# Nanobody mutations against a Burkholderia fimbrial-type adhesion domain

A phenylalanine on one of the target's strands stands out at this site, as the meeting point for the binder's CDR2 and CDR3 loops. The target is a fimbrial-type adhesion domain-containing protein from Burkholderia, possibly a single domain of it, and the binder is a 125-residue nanobody. All structures and binding effects here are computed, not measured.

Target sequence: MPPVSAGKLNQAGATAGDTGFNIGLSCQSGSNVYVTLTDLTDPSNTSTNLSLVPGSTASDVKLRILRNGNPVGFGPDSADPGNPNQWLVGPSSSTSSIPLSAQYVSTGRVTPGTVKGAATFTLSYQ

Starting nanobody: QVQLVESGGGSVQAGGSLRLSCAASGYTSRLYLMGWFRQAPGKEREGVAALSIPMGKTYYADSVKGRFTVSLDNAKNTVYLQMNSLKPEDTALYYCAASSHLLFGDDPFYLYNYWGQGTQVTVSA

A model of the two together, with the target as the first chain:
Amino acid sequence: MPPVSAGKLNQAGATAGDTGFNIGLSCQSGSNVYVTLTDLTDPSNTSTNLSLVPGSTASDVKLRILRNGNPVGFGPDSADPGNPNQWLVGPSSSTSSIPLSAQYVSTGRVTPGTVKGAATFTLSYQ
Amino acid sequence: QVQLVESGGGSVQAGGSLRLSCAASGYTSRLYLMGWFRQAPGKEREGVAALSIPMGKTYYADSVKGRFTVSLDNAKNTVYLQMNSLKPEDTALYYCAASSHLLFGDDPFYLYNYWGQGTQVTVSA
Repeated sequence: MPPVSAGKLNQAGATAGDTGFNIGLSCQSGSNVYVTLTDLTDPSNTSTNLSLVPGSTASDVKLRILRNGNPVGFGPDSADPGNPNQWLVGPSSSTSSIPLSAQYVSTGRVTPGTVKGAATFTLSYQ
Repeated sequence: QVQLVESGGGSVQAGGSLRLSCAASGYTSRLYLMGWFRQAPGKEREGVAALSIPMGKTYYADSVKGRFTVSLDNAKNTVYLQMNSLKPEDTALYYCAASSHLLFGDDPFYLYNYWGQGTQVTVSA
């Protein structure tokens, strides 16, 4: 993601640095593909704000992942049906990627520094 | 299970070029970041160049911008580092590294969980 000045993140809820990305898939056949994103730094996090990794130096800033322009929530690393904040991607036979975006989000008065976040994802065939 | 094997290191005179290769192999892995680090004698290891596969973006340390290019051959699971206009200060052990995590933010040189053995690059004046 490109660096962004604290001036664009000058109040709580402000966002910047929107960057599209795709998770490439090799889906197993037979069902629908569901996905959950897990906050690697705090696996219990079920909010839409991704925790910063230790060693990040910016304050009052987090990261969010967008699906169709809307923030997604994080959930446990589980493939179980009904996992929190799990969503349907599509049929396994026609699903080859998950298109998403990442953005910076302010949670207060941002102080400059590095912003680092990490996530994993888990597929579920239902 | 992921293994990274570097090649292409060697000795070259200042102003010369080298191309490093890093072949990735393993089972069930999804690699999302692939990058190059280097360590000179008596120095800490530093990030040199990285490529985010999901974002399709490349990142470079300021000391190598405009001289080094990282690229990926998806069909071969191989990342390359083209090093041009080499300087004696580029002399180091170069490591290929990869991450199986989705990484976000403005610093692409953290949480690499797979590492190669390194290949020596020596640049003489």

Numbering runs sequentially along each chain and follows no antibody scheme. That phenylalanine is target Phe21, touched by binder Pro54 and Met55 in CDR2 and Phe104 in CDR3. CDR3 also forms backbone hydrogen bonds with target Met1, Val115, Gly117 and Ala119. Each design is built on and compared with the incumbent, the best design so far.

## D107R

With D107R in place, predicted engagement of the target is far worse, and the starting design stays. In the incumbent, CDR3 Asp107 forms a salt bridge with target Lys116. Arginine would bring like charges together, a plausible cause, although the variant cannot be placed reliably on the target.

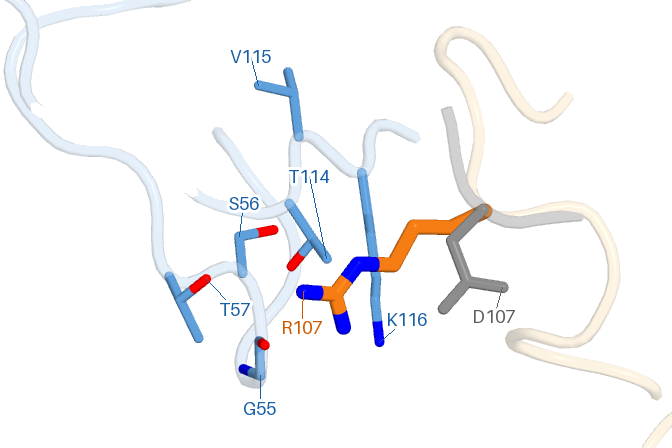
D107R laid onto the incumbent's pose near target Thr114, Val115 and Lys116, with the old side chain gray, the new one orange and target residues blue. Here and below, any dashes link polar atoms that lie close in one sampled model; the discussion ignores those that don't recur across predictions.

## L102I/Y110R

L102I/Y110R probably makes a far worse binder and is dropped. In CDR3, Leu102 rests against target Ile23 and pairs with the Ala119 backbone, while Tyr110 lies against target Val53 and Lys116. Isoleucine branches closer to the backbone, and arginine swaps a ring for a positive charge beside the lysine. With no dependable model of the complex, either could be responsible.

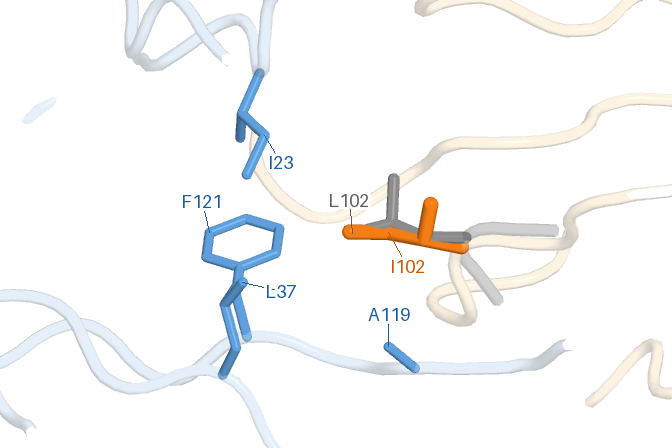
L102I with target Ile23, Leu37, Ala119 and Phe121.

## D106E

Carrying D106E, the nanobody is probably a weaker binder than the incumbent, which stays. CDR3 Asp106 fits against target Thr114 and Val115, hydrogen bonding to the Val115 backbone through both its side chain and main chain. Glu106 gives this up and touches target Pro3 instead. Since the charge is unchanged, the extra methylene appears to be the problem.

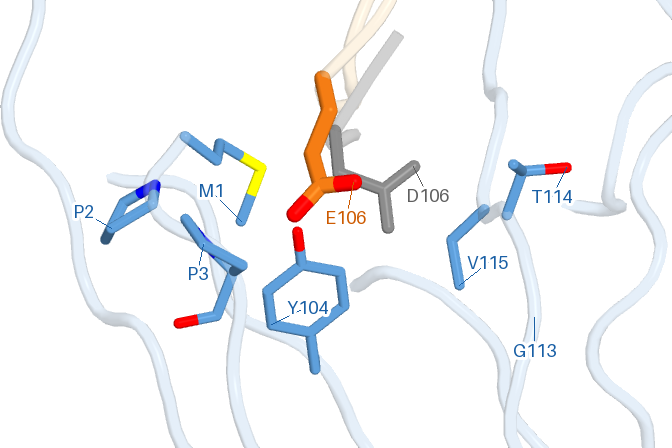
D106E with target Pro3, Gly113, Thr114 and Val115.

## L102R/G105L

L102R/G105L seems to hurt modelled binding badly and is discarded. Arginine puts a charge where binder Leu102 meets hydrophobic target Ile23. Leucine adds bulk at CDR3 Gly105, whose backbone bonds to that of target Met1. Both are plausible liabilities, but the variant's placement is too uncertain to say more.

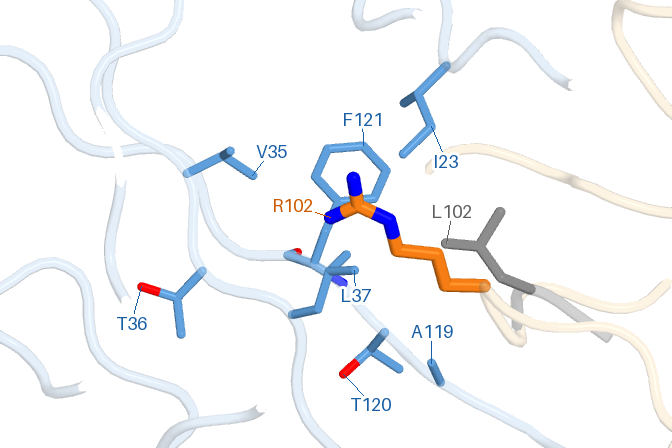
L102R laid onto the incumbent's pose near target Ile23, Ala119 and Phe121.

## G105N/D107E

Under G105N/D107E, predicted binding deteriorates sharply, and the incumbent holds. Glutamate keeps the negative charge facing target Lys116 but lengthens its reach. Asparagine restricts the backbone where binder Gly105 meets target Met1. No trustworthy complex emerges, and the two effects cannot be separated.

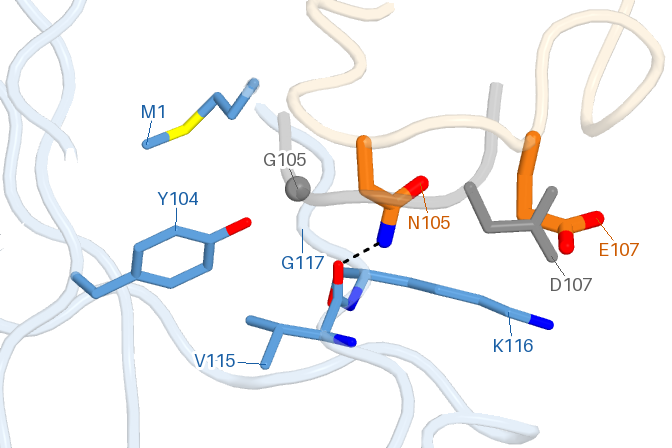
G105N/D107E with target Met1, Val115, Lys116 and Gly117.

## P54M/F104Y

With P54M/F104Y, the target is expected to be engaged far less well, so neither mutation is kept. Binder Phe104 occupies a hydrophobic pocket of target Phe21, Leu50, Leu63, Ile65 and Ala102, where a tyrosine hydroxyl might be buried without a partner. Binder Pro54 stiffens CDR2 at its backbone bond to target Asn22, and methionine would loosen it. Both explanations are conjecture, as the binding mode is unresolved.

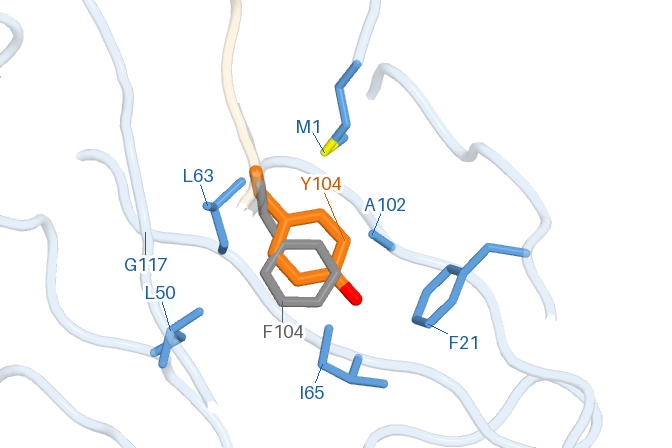
F104Y with target Phe21, Leu50, Leu63, Ile65 and Ala102.

## G105I/D106N

G105I/D106N is probably a far worse binder and goes no further. Isoleucine replaces the flexible glycine beside target Met1 with a branched side chain. Asparagine removes the charge next to target Val115 while keeping aspartate's size. The modelled arrangement is unreliable, and this design alone cannot apportion the loss.

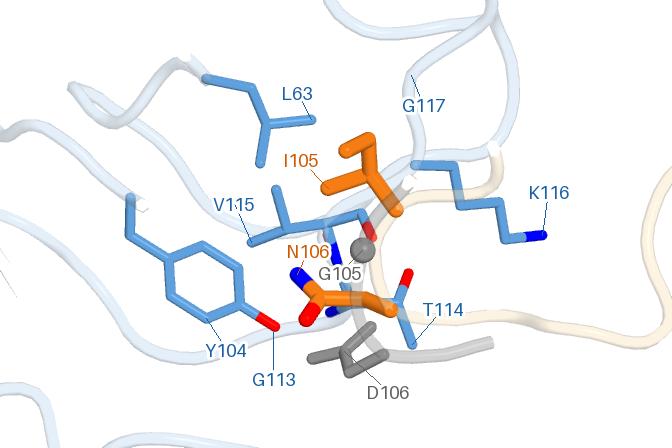
G105I/D106N laid onto the incumbent's pose near target Gly113, Thr114, Val115 and Lys116.

## P54N/G105E

Carrying P54N/G105E, the nanobody is probably far weaker than the incumbent and is set aside. Polar asparagine replaces the proline against target Phe21, and glutamate brings bulk and charge beside target Met1. Again there is no credible docked structure. Four different replacements of binder Gly105 now accompany large losses, suggesting that the loop needs glycine's small size or flexibility, though each comes with a second mutation.

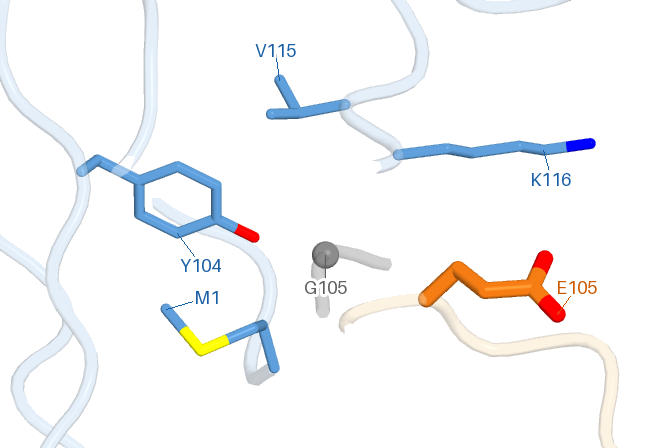
G105E with target Met1, Tyr104, Val115 and Lys116.

## D106N/Y110F

D106N/Y110F seems to help predicted binding and becomes the incumbent. Binder Asn106 retains aspartate's contacts with target Thr114 and Val115. It adds a hydrogen bond to the target Gly113 backbone, and another from its own backbone to target Tyr104. An amide can donate hydrogen bonds where a carboxylate cannot, which may suit this loop.

Binder Phe110 loses tyrosine's hydrogen bond to target Gly117 but sits against that residue, Val53 and Lys116. Elsewhere, binder Arg30 leaves target Phe121, and the Asp107 salt bridge to target Lys116 disappears, so that bridge looks dispensable. The gain belongs to the pair. Asn106 being tolerated here also points toward G105I as the trouble in G105I/D106N.

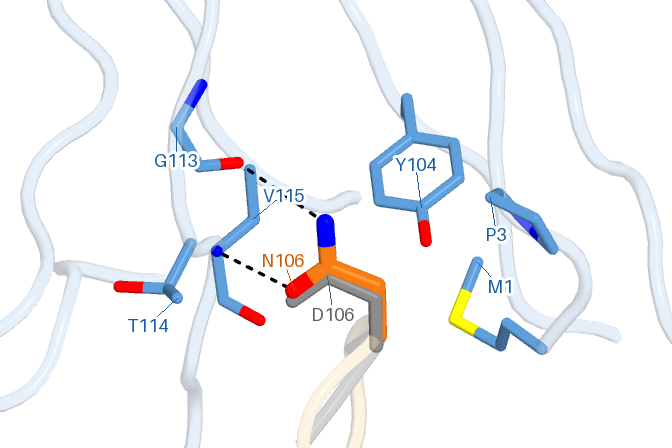
D106N with target Tyr104, Gly113, Thr114 and Val115.

## L111G

With L111G, computed binding deteriorates, and the incumbent keeps its leucine. CDR3 Leu111 only grazes target Leu40, Val53 and Ala118, and glycine makes no lasting contact. Binder Leu102 gains packing with target Ala119, but Pro54 loses its backbone bond to target Asn22. The leucine may help steady the binder more than its light contacts suggest.

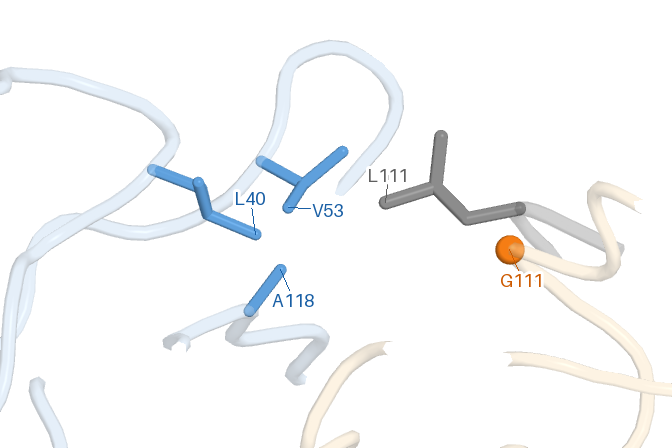
L111G with target Leu40, Val53 and Ala118.

## H101Y

With H101Y in place, the target is predicted to be engaged better, and the mutation is carried forward. CDR3 His101 touches target Leu40, whereas Tyr101 keeps that contact and also reaches Thr120. The larger ring probably covers this surface more fully, and as the only mutation it earns the credit.

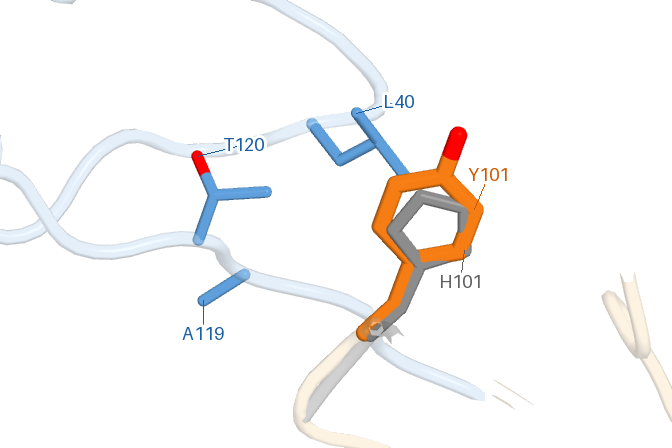
H101Y with target Leu40, Ala119 and Thr120.

## M34L/M55F

M34L/M55F is probably a better binder and takes over as incumbent. In CDR2, Phe55 keeps methionine's contacts with target Met1, Thr19 and Phe21 and adds Gly20. A flat ring suits the backbone that a glycine leaves exposed. CDR1 position 34 has no persistent target contact with either side chain, so M55F is the likelier contributor, but an internal effect of M34L remains possible.

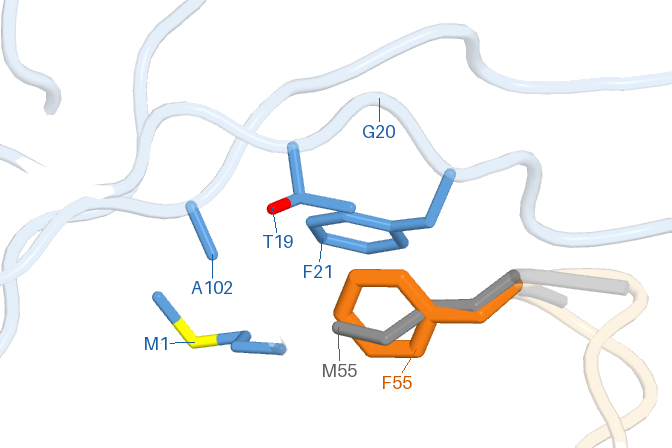
M55F with target Met1, Thr19, Gly20 and Phe21.

## Y32Q/L111G

Carrying Y32Q/L111G, the nanobody probably binds about as well as the incumbent, which is retained. CDR1 Tyr32 rests on target Phe121, which glutamine only brushes, and Gly111 again gives up leucine's light contacts. Binder Leu102 gains packing with target Ala119, while Tyr101 loses it with target Thr120 and Phe104 with target Gly117. The contacts do not explain why L111G is costly earlier yet tolerated in this combination.

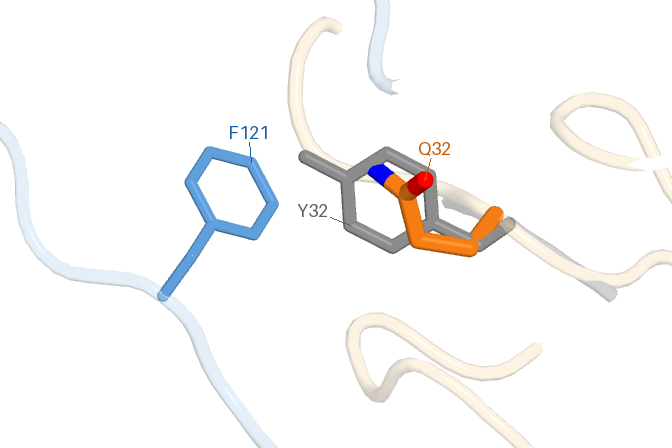
Y32Q with target Phe121.

## L31I

L31I seems not to matter for predicted binding and is not adopted. Neither side chain at this CDR1 position stays in contact with the target, consistent with a neutral swap of isomers.

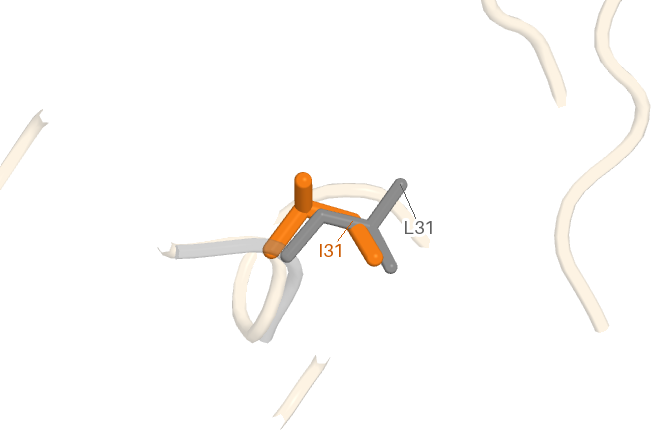
L31I, with no target residue close enough to be drawn.

## S52N

With S52N, modelled binding holds steady, and the incumbent is unchanged. Neither serine nor asparagine at this CDR2 position makes a stable target contact, so the larger polar group apparently finds no partner there.

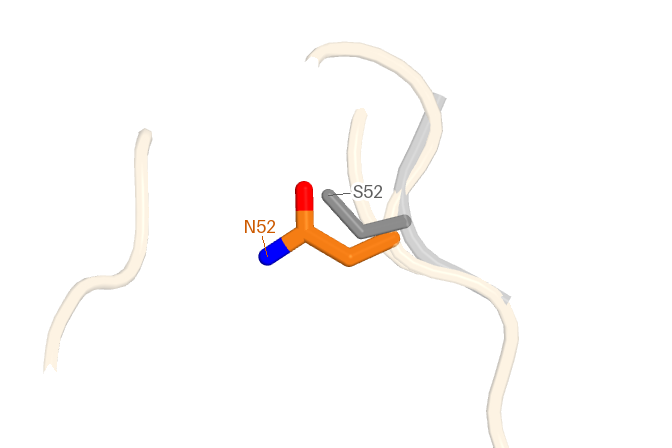
S52N, with no target residue near enough to appear.

## M34L/M55F/H101Y/D106N/Y110F

The best design overall carries these five mutations. It is predicted to bind far better than the start, with a confidently modelled interface.

Final nanobody: QVQLVESGGGSVQAGGSLRLSCAASGYTSRLYLLGWFRQAPGKEREGVAALSIPFGKTYYADSVKGRFTVSLDNAKNTVYLQMNSLKPEDTALYYCAASSYLLFGNDPFFLYNYWGQGTQVTVSA

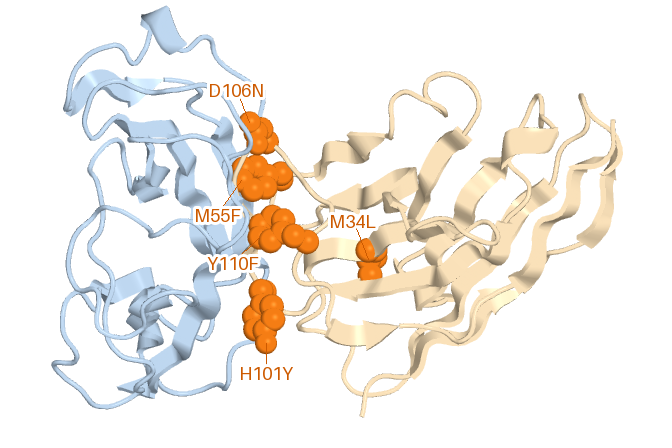
The final complex, with the target pale blue, the binder pale orange and side chains that differ from the start as orange spheres.

## What this target wants

The predictions favor a CDR3 that bonds to the target backbone at Met1, Val115, Gly117 and Ala119 while anchoring binder Phe104 among target Phe21, Leu50, Ile65 and Ala102. They favor keeping binder Leu102 against target Ile23, Gly105 beside target Met1 and Pro54 on target Phe21, although these positions, like Phe104, are changed only in double mutants.

Around that core, the predictions favor aromatic rings, most clearly binder Tyr101 over target Leu40 and Thr120. Binder Phe55 over target Thr19 to Phe21 and Phe110 against target Val53, Lys116 and Gly117 each have support as half of a pair. So does Asn106, a short polar side chain that bonds to the target's Gly113 to Val115 loop.

The models argue against glutamate at binder 106, arginine at 107 beside target Lys116 and, less directly, any replacement of Gly105. Keeping Leu111 is the safer choice, while the conservative swaps at binder 31 and 52 bring no predicted gain.